# Mutations in a minibinder directed at a Clostridiaceae hydrolase

A helical tyrosine, flanked by lysine and aspartate, marks one side of a histidine-rich site on the target, a hydrolase from Clostridiaceae. The starting minibinder, 68 residues long, faces this site mainly with its second helix. All structures and binding outcomes here are computed predictions, not assay measurements.

Target sequence: MNKQSVGKVYFTGDLHFGHFNAIKYDCRPWPDVESMTAGLIERWNSRVTDDDLVYILGDVCYRSEYPAWHYLEQMKGHKILIVGNHDGDLLKDERSRRCFDEIHSYMEIKEDGKKIILCHYPMAEWNGKTRGSWHIFAHIHAQRNEAYEAMKRMPHALNAGCMLNDFIPATFAELVANNQKFNKAD

Starting binder: MSIKEKIEEIIDIVLEEGRRQKDEKLKKEVLYEAEGLRDVYYDFISNMTEEDLEEQYNALRELLRRLQ

In silico complex, binder last:
Amino acid sequence: MNKQSVGKVYFTGDLHFGHFNAIKYDCRPWPDVESMTAGLIERWNSRVTDDDLVYILGDVCYRSEYPAWHYLEQMKGHKILIVGNHDGDLLKDERSRRCFDEIHSYMEIKEDGKKIILCHYPMAEWNGKTRGSWHIFAHIHAQRNEAYEAMKRMPHALNAGCMLNDFIPATFAELVANNQKFNKAD
Amino acid sequence: MSIKEKIEEIIDIVLEEGRRQKDEKLKKEVLYEAEGLRDVYYDFISNMTEEDLEEQYNALRELLRRLQ
């Protein structure tokens, strides 16, 4: 049990397995739900190993033909769920819940010396913000709405929505770079 | 009244009328569809074109018609 064997840490969110309309509105690069499902899982497994940990910032499925465990059991690595507004059915299904090491509505973590506040919803204020802590959220997808404008003004607020991160789980550094790229394109 | 305001208003009406429906099969079908349209609207509203908004509104109006 060597601490040096601990895998990498990734973040993602708003996977929306089963959600046909997300393809159109997030400009997802698949023509249908079946190809999106295969694509999301392929991209996840192309990077995540069995030893890695992924924080999922919520909204795993939406009205999917299959329960969440159907997708989650094909995806490598340890998973922690930060509950989103579409995760209700997942939470009622014991097998789906067992796919996660932990399930929280809100979580404070330390990663690579950084304090990070995890919540599905974008927060304008968070614990330690003035002392340099970070906030990772999802929920708003790639929308440039009022919440986006508020988050854009705060460099330590990061959207982990998969559509901002090439539909691949992202490291912390990649979240920073991808959010900067998304904000500059505005 | 803007198209967005019309959609938000009719979402509430369809859901309220759907919950009052005595035909359980129709009630389940309409509520399922109306909740889906509500979710798409609120999840993606700022990415919707004017055409998308008109389609949302028309779909909700059809659901209301089915309840009446």

Each variant is built on and compared with the incumbent, the best design so far. Mutations are always in the binder.

## 1. Val40 to Pro

Val40, in the second helix, packs against the target's Asn21. The mutation is predicted to be strongly affinity-reducing, and the incumbent stands. The variant has no reliable bound pose. Proline lacks the backbone NH that a helix needs, so it probably distorts the main binding element.

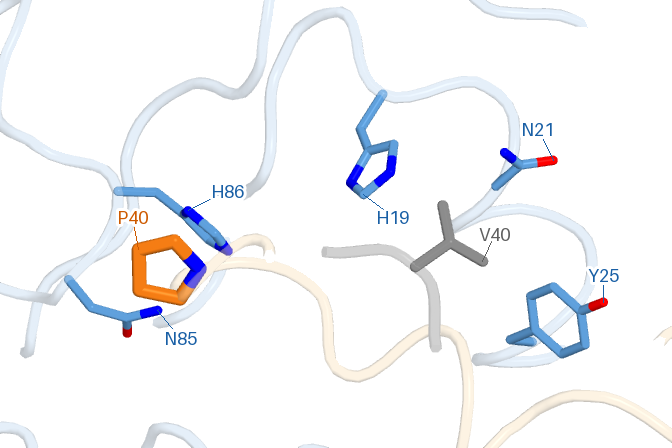
Val40 to Pro overlaid on the earlier pose near target Asn21 and Tyr25, with the old side chain gray, the new one orange and target residues blue. The close-ups each come from a single predicted structure, whose polar contacts are dashed; the text counts only contacts that most of the models share.

## 2. Ile45 to Asn

Ile45, late in the second helix, hydrogen-bonds through its backbone to the target's Gln143. The variant is a predicted improvement and becomes the incumbent. Asn45 makes the same bond, so the contacts do not explain the gain. A polar side chain may simply suit a position with no steady packing partner.

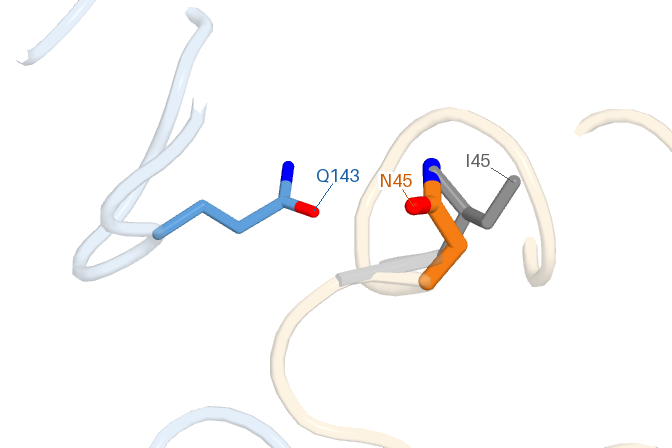
Ile45 to Asn beside target Gln143.

## 3. Phe44 to Trp

Phe44, on the same helix, packs among the target's His19, Ala22, Tyr25 and His141. Predicted binding improves, and the mutation is carried forward.

Trp44 keeps these partners, reaches His16 and Asp26, and hydrogen-bonds to Asp26 and His141. The binder's Asn47 also gains packing against target Gln143. The larger indole probably fills the pocket better, while its ring NH offers the polar lining a donor that phenylalanine lacks.

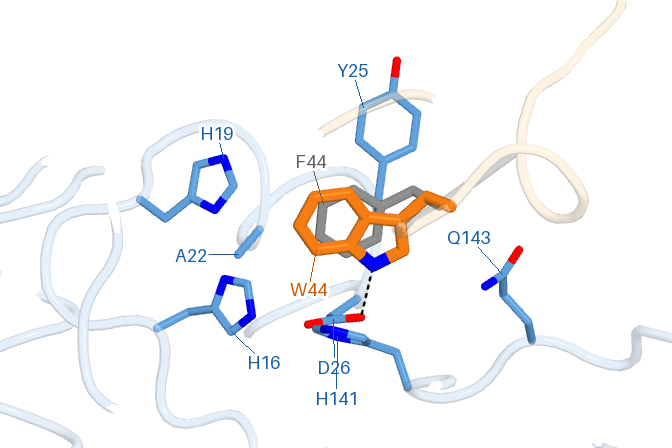
Phe44 to Trp among target His16, His19, Ala22, Tyr25, Asp26 and His141.

## 4. Asp52 to Asn

Asp52, in the third helix, forms a salt bridge with the target's Lys24. The computed effect is affinity-reducing, and Asp52 is retained.

Asn52 packs on target Tyr25 but, being neutral, cannot form the bridge. The binder's Glu55 pairs with Lys24 instead, and Trp44 loses its hydrogen bond to target His141. The replacement ion pair apparently does not compensate.

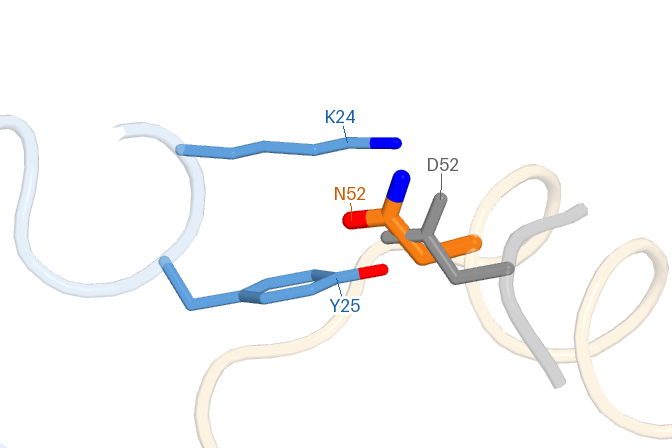
Asp52 to Asn beside target Lys24 and Tyr25.

## 5. Gly36 to Glu and Asp39 to Ile

In the second helix, Gly36 only grazes the target's Tyr62 and Arg63, while Asp39 hydrogen-bonds to Tyr62 and packs against it and His86. The pair is a large predicted regression and is discarded.

Glu36 gains hydrogen bonds to target His19 and Asn21 and a salt bridge to Arg63. Ile39 keeps the packing but cannot bond to Tyr62, and the link from Trp44 to His141 disappears. The lost bonds may outweigh the new ones, although either mutation could be responsible.

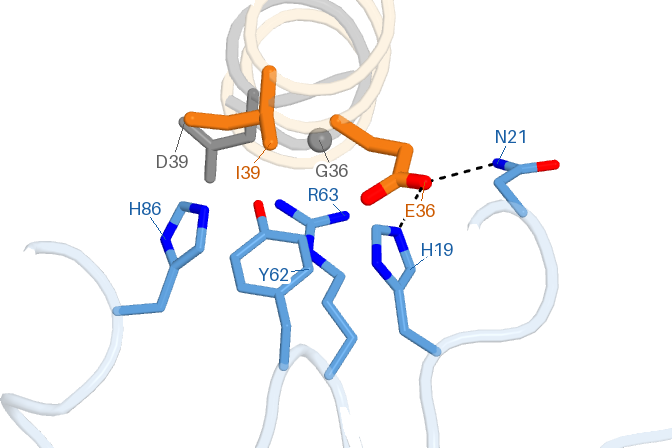
Gly36 to Glu and Asp39 to Ile near target His19, Asn21, Tyr62, Arg63 and His86.

## 6. Met48 to His and Asp52 to Glu

Met48, in the loop after the second helix, rests on the target's Tyr25, and Asp52 pairs with Lys24. Modelled binding deteriorates sharply, leaving the incumbent in place.

No dependable pose emerges. Histidine is more rigid and polar than methionine, and glutamate holds its charge farther out than aspartate. Either could upset the fit, and their effects cannot be separated.

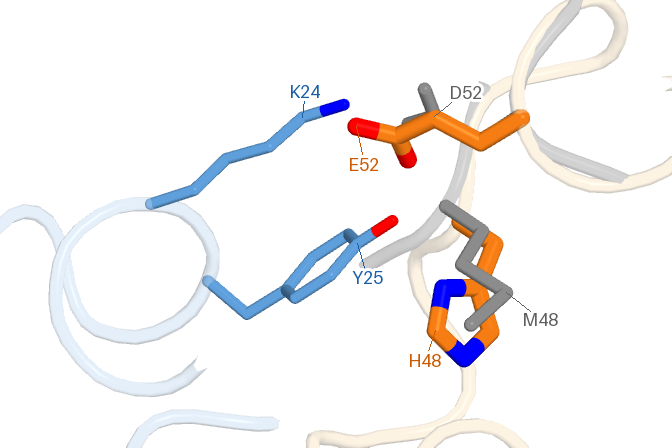
Met48 to His and Asp52 to Glu overlaid on the earlier pose beside target Lys24 and Tyr25.

## 7. Ser46 to Asp

Ser46, near the end of the second helix, packs on the target's Gln143 and hydrogen-bonds to it through both backbone and side chain. The mutation is predicted to reduce affinity greatly and is rejected.

Asp46 keeps the backbone bond and packs on Gln143 and Asn145, but the side-chain bond is gone, as is the bond from Trp44 to target His141. Serine's small hydroxyl seems better matched to this loop than a carboxylate.

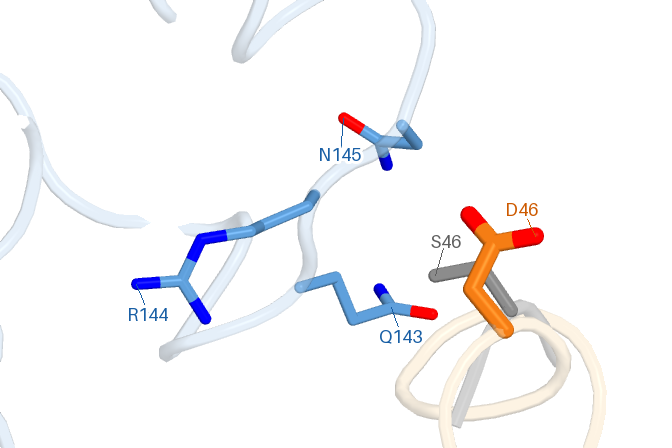
Ser46 to Asp against target Gln143, Arg144 and Asn145.

## 8. Trp44 to Ser

Trp44 occupies the target pocket formed by His16, His19, Ala22, Tyr25, Asp26 and His141. The prediction falls far below the incumbent, so tryptophan stays. The variant cannot be placed on the target with confidence. Serine presumably leaves the pocket empty, which agrees with the earlier gain from a larger ring.

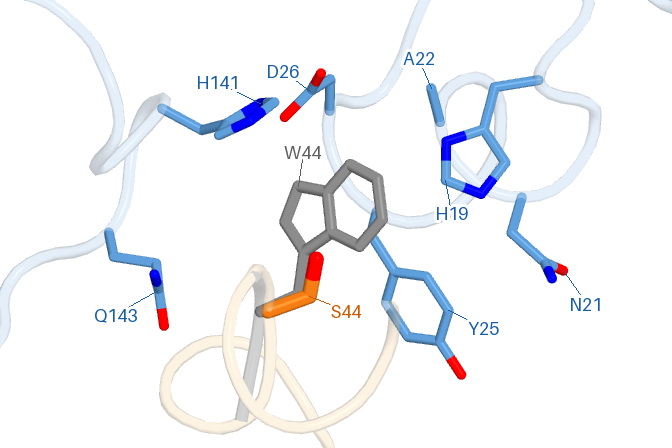
Trp44 to Ser overlaid on the earlier pose among target His19, Ala22, Tyr25, Asp26 and His141.

## 9. Asp39 to Asn

Asp39 hydrogen-bonds to the target's Tyr62 and packs against Tyr62 and His86. Expected binding weakens greatly, and the variant is set aside.

Asn39 preserves these contacts, although Trp44 loses its bond to target His141. The local contacts therefore do not account for the drop. Since the two side chains are nearly identical in size, the negative charge may be what matters.

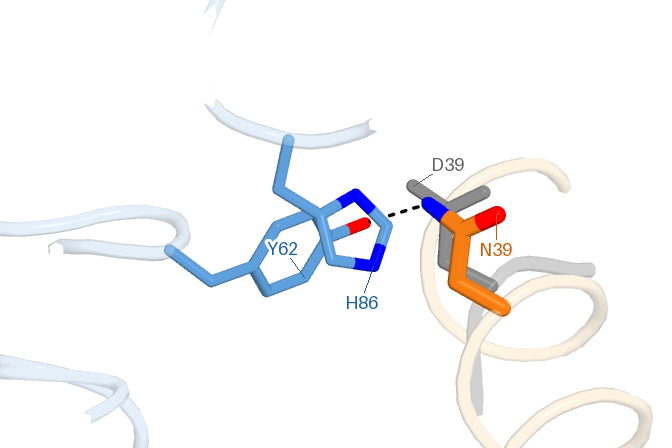
Asp39 to Asn beside target Tyr62 and His86.

## 10. Asp43 to Leu and Asn45 to Ile

Asp43, in the second helix, packs on and hydrogen-bonds to the target's His86. Both it and Asn45 bond to target Gln143 through their backbones. Together the mutations are strongly affinity-reducing in the prediction, and neither is kept.

Leu43 retains its backbone bond but trades His86 for packing on His141, while Ile45 merely brushes Gln143. Elsewhere, Trp44 gains target Asn21 but loses its His141 bond, Asp39 loses His86, and Asn47 loses Gln143. Leucine is plausibly a poor partner for polar histidines, but the variant also reverses a favorable mutation, so the cost cannot be assigned to position 43 alone.

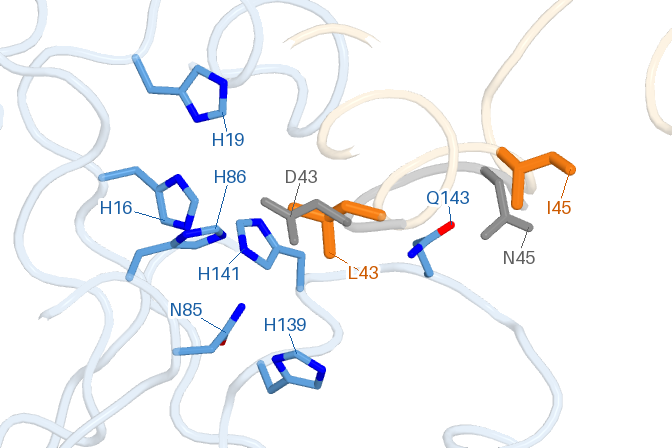
Asp43 to Leu and Asn45 to Ile near target His86, His141 and Gln143.

## 11. Glu35 to Phe

Glu35, in the second helix, makes only glancing contact with the target's Tyr62 and Arg63. The variant is computed to be far worse than the incumbent and is dropped.

Phe35 is no more engaged, while Trp44 loses its bond to target His141 and Asn47 its bond to the Tyr25 backbone. Local contacts offer no explanation, though removing an acid near Arg63 could weaken longer-range attraction.

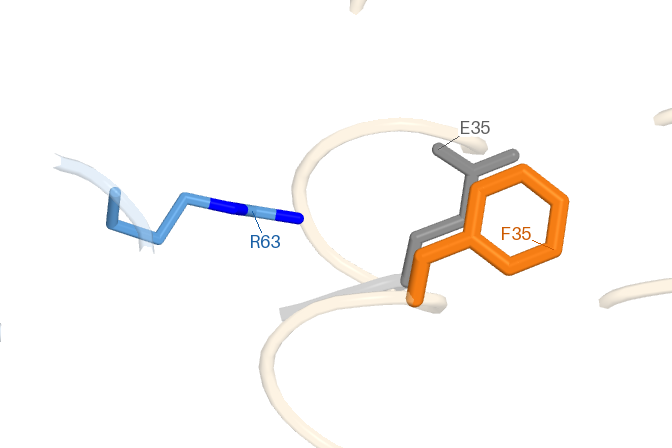
Glu35 to Phe near target Arg63.

## 12. Glu33 to Lys and Asn47 to Leu

Glu33, in the second helix, has no stable target contact. Asn47, at the end of that helix, hydrogen-bonds to the backbone of the target's Tyr25 and packs on Gln143. Predicted binding improves, and both mutations enter the incumbent.

Lys33 also lacks a steady partner. Leu47 gives up the hydrogen bond and packs on both Tyr25 and Gln143, while Trp44 gains contact with target Asn21. Nonpolar packing against the tyrosine is a plausible source of the gain, but an indirect contribution from Lys33 cannot be excluded.

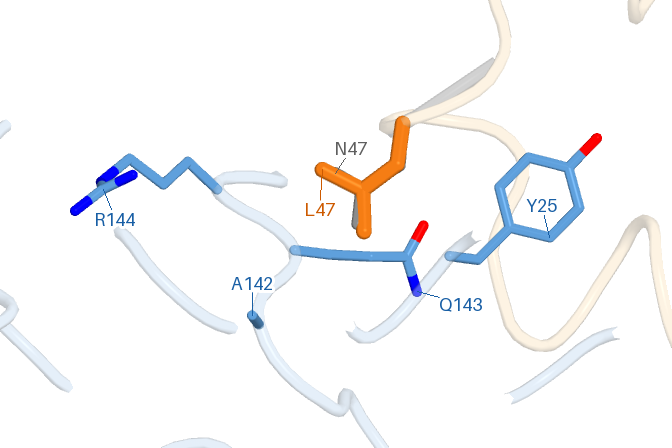
Asn47 to Leu among target Tyr25, Ala142, Gln143 and Arg144.

## 13. Asp39 to Glu

Asp39 still bonds to the target's Tyr62 and packs on Tyr62 and His86. The modelled effect is a large loss of affinity, and aspartate remains.

Glu39 keeps the packing but not the hydrogen bond. Other packing is lost too, between Asp43 and target His86, Trp44 and Asn21, and Leu47 and Tyr25. Taken with the asparagine variant, this suggests that the position needs both the charge and the short reach of aspartate.

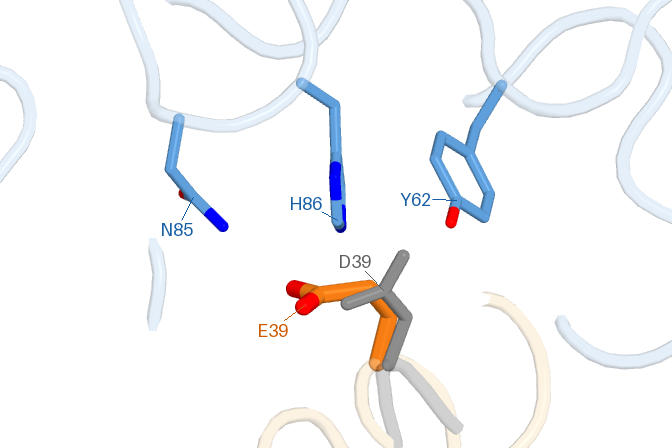
Asp39 to Glu near target Tyr62, Asn85 and His86.

## 14. Met48 to Phe

Met48 packs against the target's Tyr25 from the binder's loop. The variant is a steep predicted regression and is not retained.

Phe48 still meets Tyr25, but Trp44 loses its packing on target His16 and Asn21 and its bond to His141. A rigid ring may unseat the tryptophan where flexible methionine adapts, a reading also compatible with the histidine-containing variant.

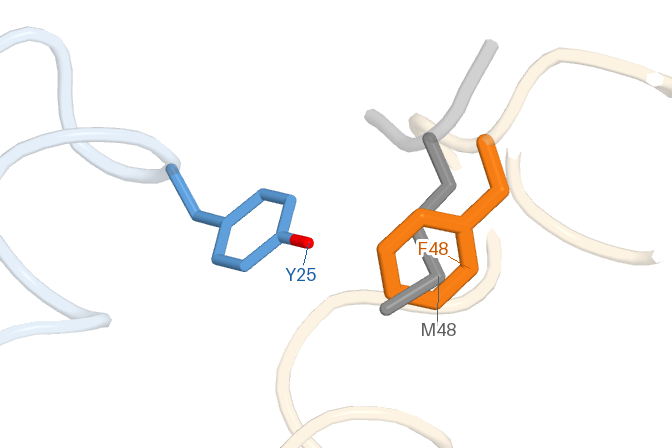
Met48 to Phe against target Tyr25.

## 15. Ser46 to Ile

Ser46 packs on the target's Gln143 and holds it with backbone and side-chain hydrogen bonds. Computed binding deteriorates, so serine is kept.

Like aspartate, Ile46 preserves the backbone bond and packs on Gln143 and Asn145 while losing the side-chain bond. In both cases, added packing appears to be a poor exchange for the hydroxyl.

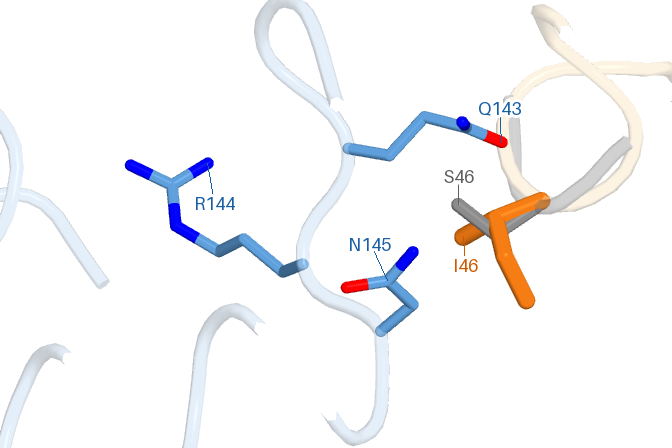
Ser46 to Ile against target Gln143, Arg144 and Asn145.

## 16. Tyr32 to Glu

Tyr32, in the second helix, packs on the target's Arg63 and bonds to it through the backbone. The mutation is predicted to be affinity-reducing, and the incumbent is unchanged.

Glu32 keeps the backbone bond but loses the packing and forms no salt bridge. Leu47 also loses contact with target Tyr25. An aromatic surface seems to serve Arg63 better here than an opposite charge.

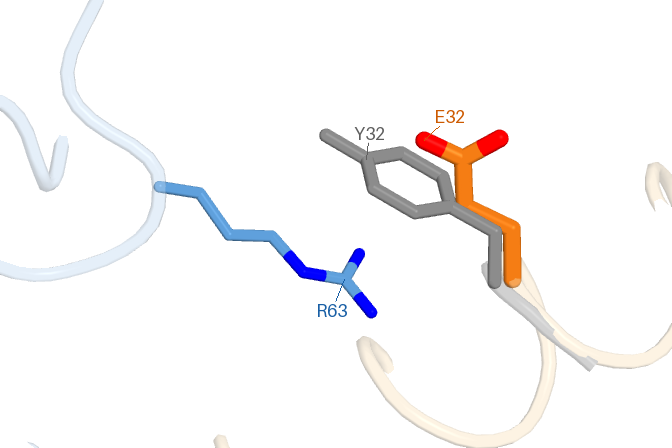
Tyr32 to Glu beside target Arg63.

## The final design and what the target favors

The best design is variant 12, which combines Glu33 to Lys, Phe44 to Trp, Ile45 to Asn and Asn47 to Leu. It is predicted to bind far better than the starting design, with a confidently modelled interface.

Final binder: MSIKEKIEEIIDIVLEEGRRQKDEKLKKEVLYKAEGLRDVYYDWNSLMTEEDLEEQYNALRELLRRLQ

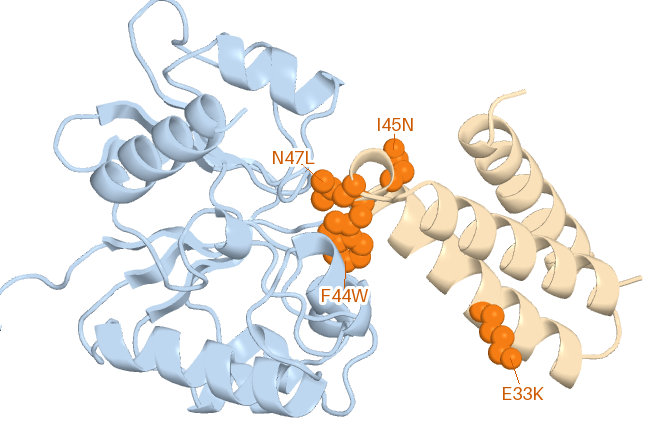
The whole final complex, with the target pale blue, the binder pale orange and side chains that differ from the start as orange spheres.

The predictions favor an unbroken second helix that places tryptophan at binder position 44, filling the histidine-lined pocket and bonding to target Asp26 and His141. Around target Tyr25 they favor nonaromatic hydrophobic residues: Val40, Met48 and Leu47, the last tested only alongside Lys33.

The polar contacts appear to need precise fits. The preferred binder residues are Asp39 for target Tyr62 and His86, Asp52 for Lys24, and probably Asp43 for His86. Target Gln143 is best served by Ser46 and the backbone of positions 43, 45 and 46, with asparagine preferred to isoleucine at 45. Tyr32 supplies packing for target Arg63.

The predictions argue against proline at 40, a small residue at 44, phenylalanine at 35 or 48, and loss of the hydroxyl at 46. Even conservative replacements of Asp39 or Asp52 are disfavored, and new contacts elsewhere do not make up the difference in any variant where Trp44 loses its bond to target His141.